Substitutions in a Nanobody Modelled Against DsrE

The target was the sulfur reduction protein DsrE from Acholeplasmataceae.

Target sequence: MKVLFHIDEISKWSLLSANIKNILKENPSLSVSVVANAEAVDLFATQISLEKNVTYFVCNNALTSRKIDKTKLVSNIEITPSGVYKILLLQEEGYKYIKP

Starting nanobody, numbered sequentially along the chain: QVQLVESGGGLVQAGGSLRLSCAASGIDSNIKFLGWYRQAPGKERELVAGIDTESGSTYYADSVKGRFTISRDNAKNTVYLQMNSLKPEDTAVYYCAALSLGSSFRLYWGQGTQVTVSS

In silico complex, binder last:
Amino acid sequence: MKVLFHIDEISKWSLLSANIKNILKENPSLSVSVVANAEAVDLFATQISLEKNVTYFVCNNALTSRKIDKTKLVSNIEITPSGVYKILLLQEEGYKYIKP
Amino acid sequence: QVQLVESGGGLVQAGGSLRLSCAASGIDSNIKFLGWYRQAPGKERELVAGIDTESGSTYYADSVKGRFTISRDNAKNTVYLQMNSLKPEDTAVYYCAALSLGSSFRLYWGQGTQVTVSS
């Protein structure tokens, strides 16, 4: 089973992290991805901890419009041209959409 | 409520062009994508082209890149698909689609318009 979490608000980071930990505790073999867009991309230029074995996609359009210095982004993320298109593509791959 | 009405489909010879239109109503801030899917006989529906409503960025499937152009008239809430250099493989029912990303993932569909490309 594949799960996609969508985060577009900075204030949802703690809830997102808790949700990911809980779902992986119940089923450690899940494929889990996160797509961040809008203001939430700012998080990835701060001191945050990423969950193990989770793929994080960060929207380039949002990074550019918010003038985020990409050299300050945390390691182990994937920059995607558009977060919305990544959500559509992952849904087509069978990911179930969850927005905390 | 989101409503999508397609027009502009028809029969055209290979190498020809068609322009599809989608009149959209009920679009709100949760609608993050407007675009076109198609479904050929015996095949699954596939994403063809789209516009991110916030950034204006466009997306194209590899099979249509360079031949199809999507555009949007915000004043009329209309989305267009200009299809050039049409091939028999482009024959399908074309659906206008709107993606809502509020609390849940929801795709809204139009009724579809037939495009038939003859050799």
């Amino acid at each position: 089973m594949k799960v996609l979490f969508h985060i577009d608000e900075i204030s949802k980071w703690s809830l997102l992290s808790a949700n990911i930990k809980n779902i992986l505790k119940e089923n450690p073999s899940l494929s889990v991805s996160v797509v961040a867009n809008a203001e939430a991309v700012d998080l990835f230029a701060t001191q945050i901890s990423l969950e193990k074995n989770v793929t994080y996609f960060v929207c380039n359009n949002a990074l550019t419009s918010r003038k985020i210095d990409k050299t300050k982004l945390v390691s182990n993320i994937e920059i995607t041209p558009s977060g919305v298109y990544k959500i559509l593509l992952l849904q087509e791959e069978g990911y179930k959409y969850i927005k905390p | 409520q989101v409503q999508l009405v397609e027009s502009g489909g028809g029969l055209v010879q290979a190498g020809g062009s068609l322009r599809l239109s989608c009149a959209a109503s009920g679009i709100d801030s949760n609608i993050k994508f407007l675009g076109w899917y198609r479904q050929a006989p015996g095949k699954e529906r596939e994403l063809v082209a789209g516009i991110d409503t916030e950034s204006g960025s466009t997306y194209y499937a590899d099979s249509v890149k360079g031949r199809f152009t999507i555009s949007r008239d915000n004043a009329k809430n209309t989305v267009y698909l200009q299809m050039n250099s049409l091939k028999p493989e482009d024959t399908a029912v074309y659906y206008c689609a709107a993606l809502s990303l509020g609390s849940s993932f929801r795709l809204y569909w139009g009724q579809g318009t037939q495009v038939t490309v003859s050799s």

All structures and changes in binding described here were predicted by computation, and none was measured.

The first step applied S57G+L107F to the starting nanobody, which served as the template, and predicted binding was weaker. In CDR2, Ser57 had donated or accepted a hydrogen bond with the target's Asn61, while Leu107 in CDR3 only grazed the target's Leu88. The variant could not be placed reliably on the target. Glycine lacks serine's hydroxyl and phenylalanine needs more room than leucine, so either substitution could have been responsible. Neither was kept.

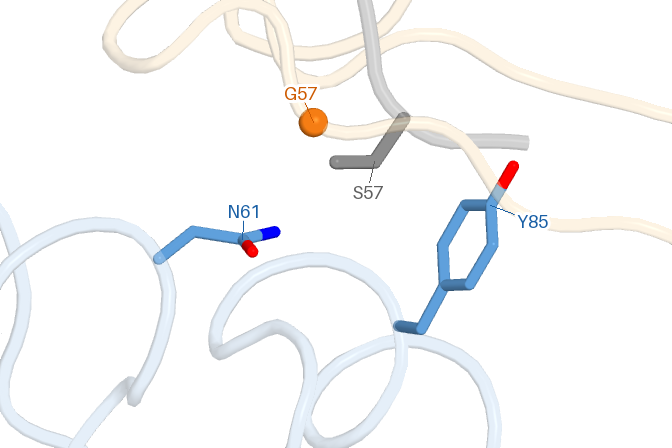
S57G near the target's Asn61 and Tyr85, with the old side chain in gray, the new one in orange and target residues in blue. Dashes in these pictures mark polar contacts in a single prediction; some don't hold up in repeat predictions, and the text doesn't count them.

L99M, in CDR3, left predicted binding about the same. Leu99 had rested against the target's Leu88, and methionine, also nonpolar but longer, reached both Leu88 and Val84. Elsewhere, the binder's Ser55 lost contact with Asn61, its Phe105 lost contact with Ile87, and its Gly102 gave up a backbone hydrogen bond to the target's Lys99. The gain and losses may have cancelled, and the template kept leucine.

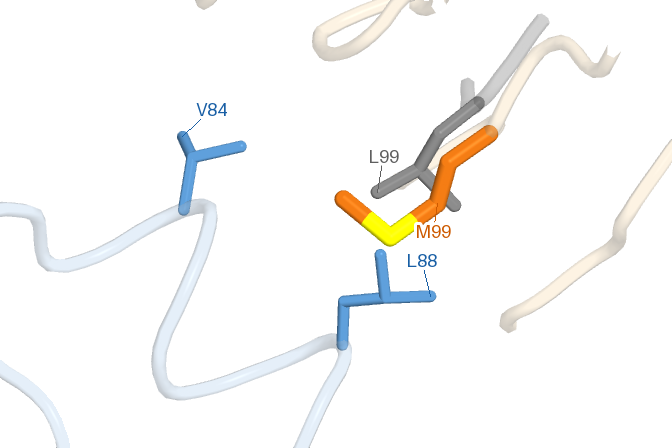
L99M beside the target's Val84 and Leu88.

With D52W, the design came out far behind in the prediction. Asp52 in CDR2 had formed a hydrogen bond with Ser82, a target loop residue just before a helix. No dependable binding pose emerged for the variant. The large, rigid indole probably did not fit a space that had held a short polar group, and it was discarded.

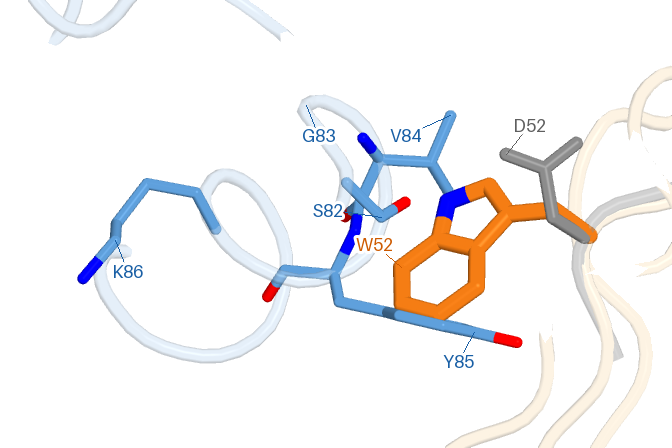
D52W overlaid on the template's pose, near the target's Ser82, Gly83, Val84, Tyr85 and Lys86.

The predicted effect of L101S+G102W was strongly negative. In CDR3, Leu101 had nestled among the target's His6, Val84, Ile87 and Tyr97, bridging strands and a helix, and the backbone of Gly102 had bonded to the target's Lys99. Serine offered little nonpolar surface, while tryptophan added bulk and restricted the backbone. Either might explain why the variant had no clear pose, and the template was unchanged.

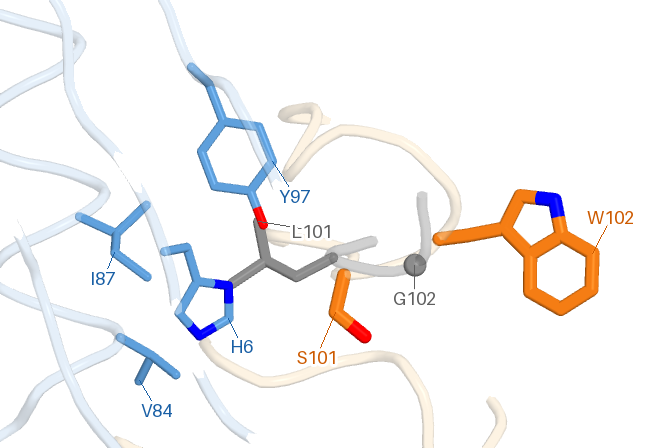
L101S+G102W with the target's His6, Val84, Ile87 and Tyr97.

G50W made predicted binding much weaker. Gly50, at the start of CDR2, had no consistent contact with the target, so no lost interaction accounted for the uncertain placement of the variant. One inference was that the absence of a side chain left room for neighbouring residues or for the target's helix. Glycine was retained.

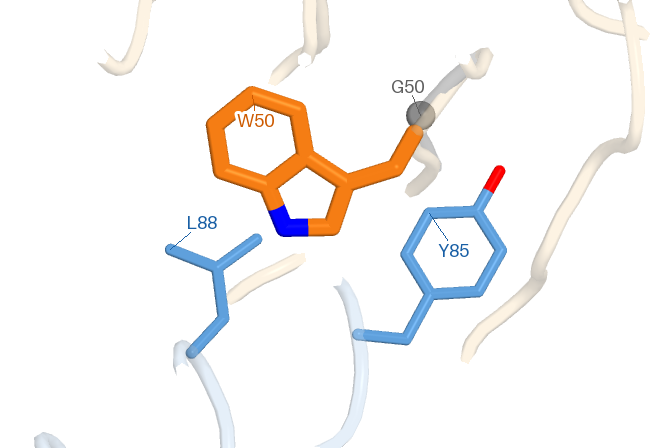
G50W overlaid on the template's pose, near the target's Tyr85 and Leu88.

L107P also fell far behind the template in the prediction. The binder's Leu107 had only brushed the target's Leu88, too small a contact to explain why the complex could no longer be modelled with confidence. Proline restricts backbone rotation and has no amide hydrogen, so it may have distorted the base of CDR3. It was not carried forward.

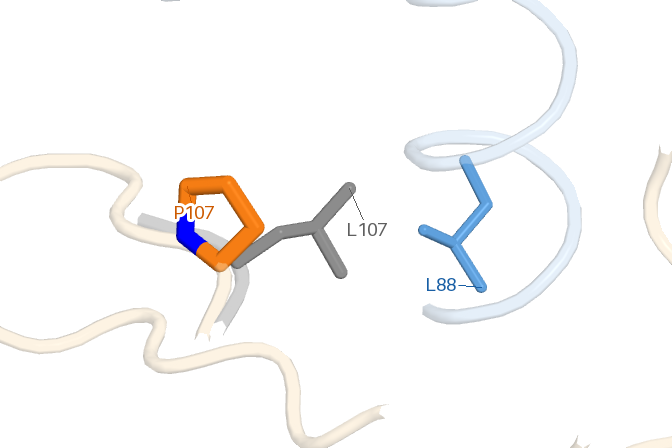
L107P overlaid on the template's pose, beside the target's Leu88.

For K32F+S57I, predicted binding was much weaker. Lys32 in CDR1 had lain against the target's Val84, and Ser57 had supplied its hydrogen bond to Asn61. Both became hydrophobic residues, and the variant had no reliable pose. Isoleucine could not replace serine's bond, and a phenyl ring might have fitted less easily than a flexible lysine, but the step did not separate these effects. Both were dropped.

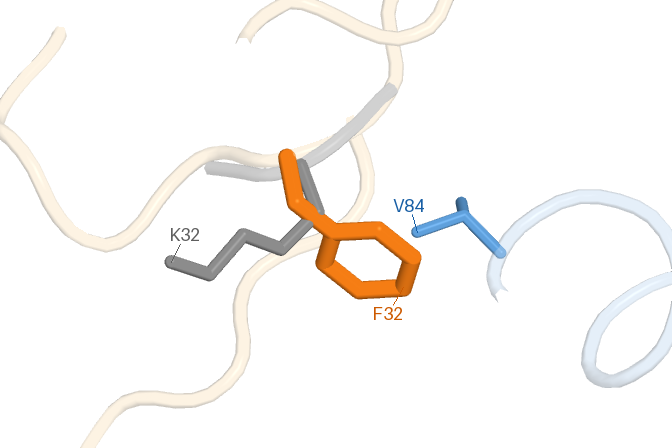
K32F overlaid on the template's pose, beside the target's Val84.

G50L had a large negative predicted effect. As with tryptophan, a binder position that had made no regular target contact gained a side chain, and the pose became uncertain. Since leucine is considerably smaller than tryptophan, the two results together suggested little spare room here, or a backbone that favored glycine. The template kept Gly50.

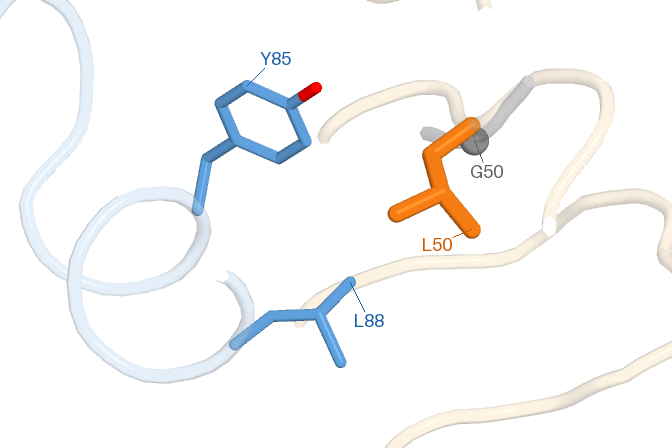
G50L near the target's Tyr85 and Leu88.

After F105I, predicted binding was far weaker. The ring of Phe105 in CDR3 had spanned the target's helical Ile87, Leu88 and Gln91 as well as Tyr97 on a strand. With isoleucine, no trustworthy pose was found. Both side chains are hydrophobic, so the patch appeared to need the reach and flat face of the ring. Phenylalanine stayed.

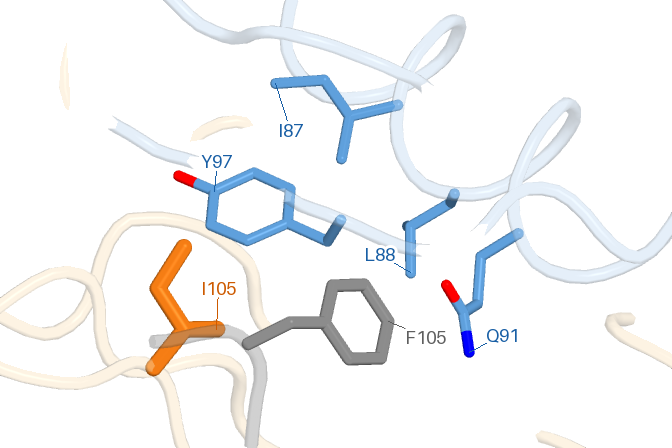
F105I overlaid on the template's pose, among the target's Ile87, Leu88, Gln91 and Tyr97.

F33M came out ahead in the prediction. Phe33 in CDR1 had touched the target's Tyr85 and Leu88, whereas methionine touched only Leu88. The binder also lost the Ser55 contact with Asn61 and the hydrogen bonds from Asp52 to Ser82 and from Gly102 to the target's Lys99. These losses did not explain the improvement, although a slimmer, flexible side chain may have settled more easily against the helix. This variant became the template.

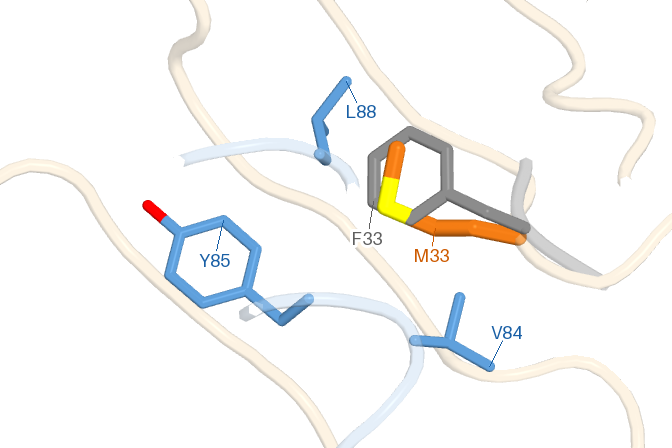
F33M with the target's Val84, Tyr85 and Leu88.

Y59F made predicted binding stronger. Tyr59 in CDR2 had leaned on the target's Tyr85, and phenylalanine extended that contact to Val84 and Leu88. Removing the hydroxyl probably let the ring sit better on this largely nonpolar face of the helix. The gain came even though the binder's Lys32 and Leu101 drew away from Val84 and its Tyr37 lost a hydrogen bond to the target's Glu92. Phe59 joined Met33 in the template.

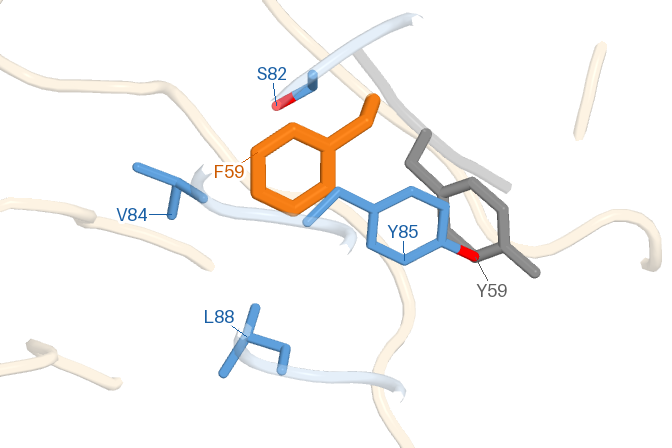
Y59F with the target's Ser82, Val84, Tyr85 and Leu88.

S57Q+L99D put the design far behind in the prediction. In the template, Ser57 had bonded to the target's Asn61 and Leu99 had covered its Leu88, but the variant gave no convincing pose. Glutamine can form hydrogen bonds, though it may have been too long. Aspartate placed a charge against a hydrophobic surface where nonpolar methionine had been tolerated. Either could have caused the decline, and neither was adopted.

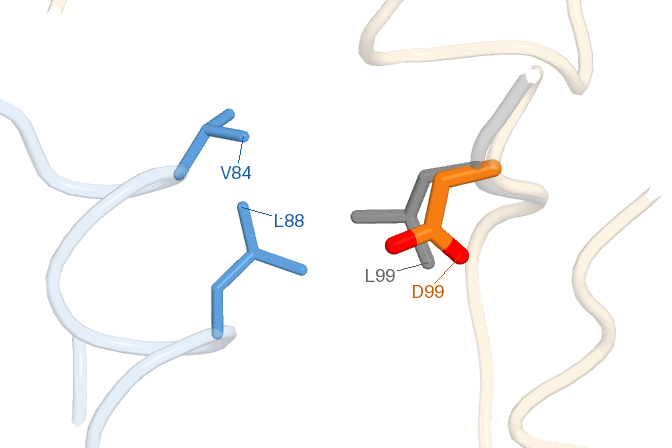
L99D overlaid on the template's pose, near the target's Val84 and Leu88.

The predicted effect of F59M+G102S was negative. Met59 still met the target's Tyr85 but lost the contacts that phenylalanine had made with Val84 and Leu88. Ser102, like the glycine before it, merely skimmed the target's Tyr97 and Lys99. Reduced coverage of the helix was the more visible explanation, although an effect of serine on the CDR3 backbone could not be excluded. The template stood.

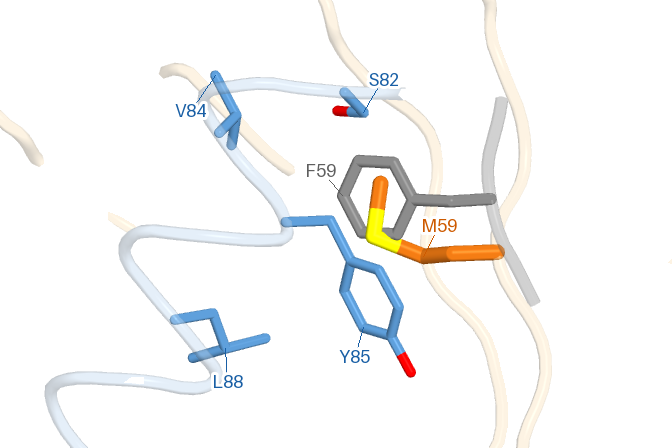
F59M with the target's Ser82, Val84, Tyr85 and Leu88.

K32R produced no appreciable change in predicted binding. By now the binder's Lys32 made only marginal contact with the target's Val84. Arginine formed a salt bridge with the target's Asp8, but also came close to the positive charge of its Lys99. Attraction and repulsion may have offset each other, and lysine was retained.

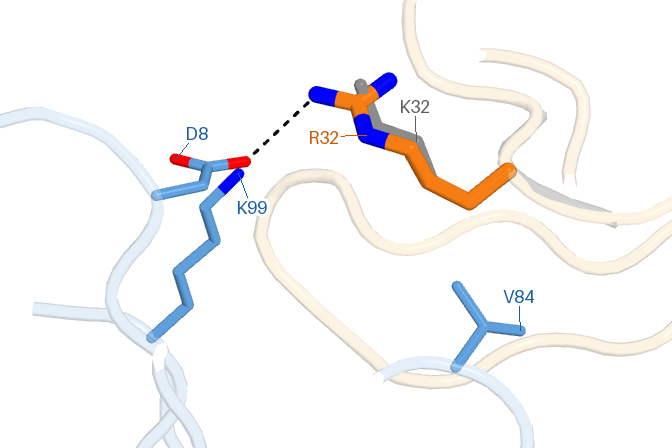
K32R near the target's Asp8, Val84 and Lys99.

With D52E+S55T, both in CDR2, predicted binding was stronger. In the template, Asp52 had only grazed the target's Val84, and Ser55 had no persistent contact. Glutamate, longer by one methylene, formed hydrogen bonds with the target's Asn61 and Ser82 and lay against Asn61 and Val84. Threonine, with its added methyl group, also rested on Asn61. Modest extensions that preserved polarity seemed to suit this region, unlike the earlier tryptophan at position 52. The contribution of each was unknown, and both entered the template.

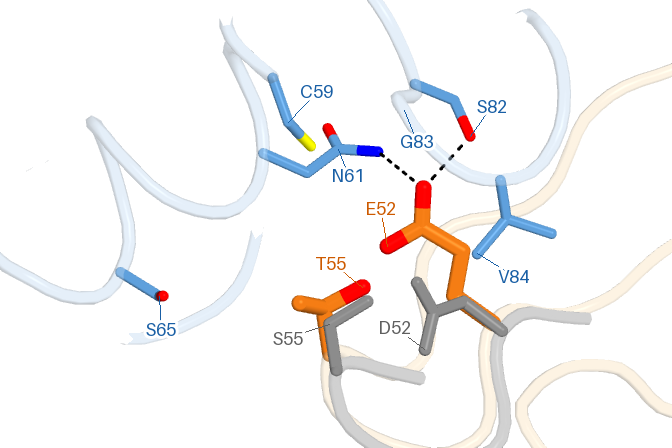
D52E+S55T with the target's Cys59, Asn61, Ser65, Ser82, Gly83 and Val84.

The predicted effect of E54M+S103G was neutral. Glu54 in CDR2 had lightly touched the target's loop residues Asn37 and Ala38, and methionine made no lasting contact. In CDR3, Ser103 had no regular partner, and glycine only brushed the target's Tyr97 and Lys99. Both positions appeared peripheral, and the template was left as it was.

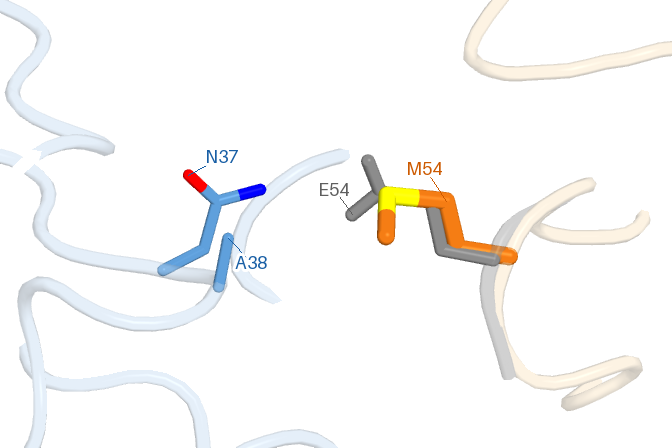
E54M near the target's Asn37 and Ala38.

F59Y, which restored the original tyrosine, came out behind in the prediction. The ring kept the target's Tyr85 but exchanged Val84 and Leu88 for Ser82. The binder's Lys32 and Leu101 regained Val84, while Met33 lost it, and Glu52 lost both its hydrogen bond and its packing with Asn61. The hydroxyl thus seemed to shift neighbouring contacts as well as the ring itself. Phenylalanine had now been favored in two different backgrounds, and it stayed.

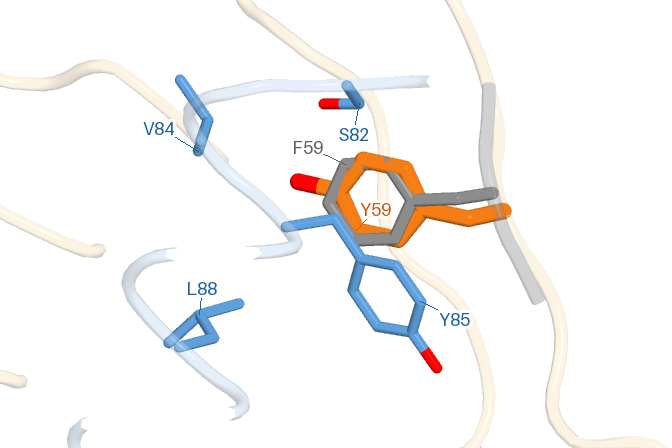
F59Y with the target's Ser82, Val84, Tyr85 and Leu88.

F59I+L101V made predicted binding much weaker. Phe59 had covered the target's Val84, Tyr85 and Leu88. Leu101 had fitted against His6, Ile87 and Tyr97, with its backbone hydrogen-bonded to the target's Lys99. The variant's position on the target was unresolved. Both replacements were hydrophobic but smaller and branched close to the backbone, so either may have fallen short of its partners. The pair was rejected.

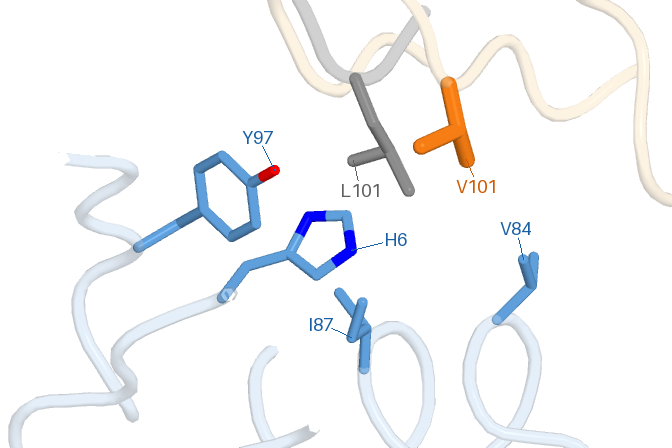
L101V with the target's His6, Val84, Ile87 and Tyr97.

For S57G+L101Q, the predicted effect was strongly negative. Ser57 had both touched and hydrogen-bonded to the target's Asn61, and glycine removed that side chain. Glutamine put a polar amide where Leu101 had met the target's His6, Ile87 and Tyr97. No credible pose remained, the two effects could not be distinguished, and the template was kept.

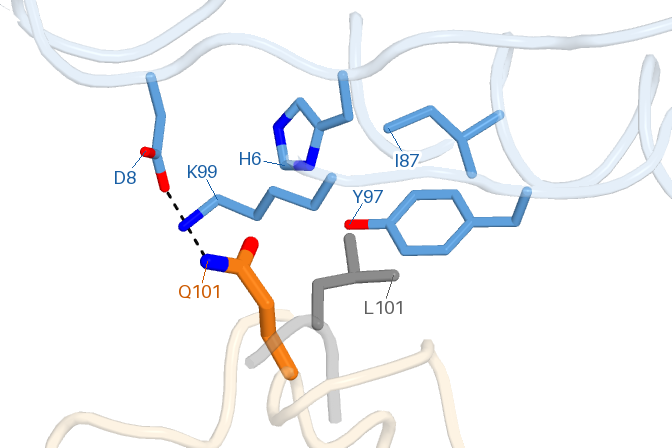
L101Q with the target's His6, Asp8, Ile87, Tyr97 and Lys99.

The best design overall carried F33M+D52E+S55T+Y59F. It came out far ahead of the starting nanobody in the prediction, and its interface was modelled with confidence.

Final sequence: QVQLVESGGGLVQAGGSLRLSCAASGIDSNIKMLGWYRQAPGKERELVAGIETETGSTFYADSVKGRFTISRDNAKNTVYLQMNSLKPEDTAVYYCAALSLGSSFRLYWGQGTQVTVSS

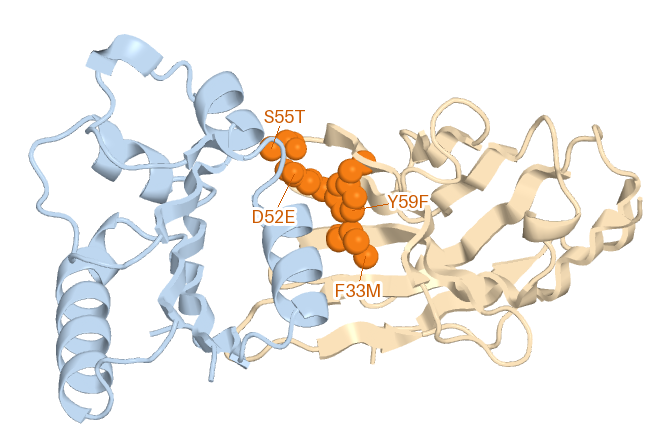
The whole final complex, with the target in pale blue, the binder in pale orange and the side chains that differ from the start as orange spheres.

The predictions favored nonpolar side chains of the appropriate shape over the target helix bearing Val84, Tyr85, Ile87 and Leu88. On the binder, position 59 did best as phenylalanine, without a hydroxyl, and position 33 did better as methionine than as phenylalanine. Position 99 accepted leucine or methionine against Leu88, and the framework residue Leu47 lay against Tyr85. Where the helix met the target's His6 and Tyr97, the favored binder residues were the aromatic Phe105 and the aliphatic Leu101, whose backbone also bonded to the target's Lys99.

Around the target's Asn61 and Ser82, the predictions favored compact or flexible polar side chains, namely the binder's Glu52 and Thr55, introduced together, and Ser57. Every variant that replaced Ser57 or Leu101 fell behind, although each carried a second substitution, so the case for those residues was less direct.

The clearest things to avoid, according to the predictions, were bulk at binder position 50, tryptophan at 52, isoleucine in place of the ring at 105 and proline at 107. A charge at position 99 was also suspect, and a salt bridge from position 32 to the target's Asp8 brought no predicted gain with the target's Lys99 close by.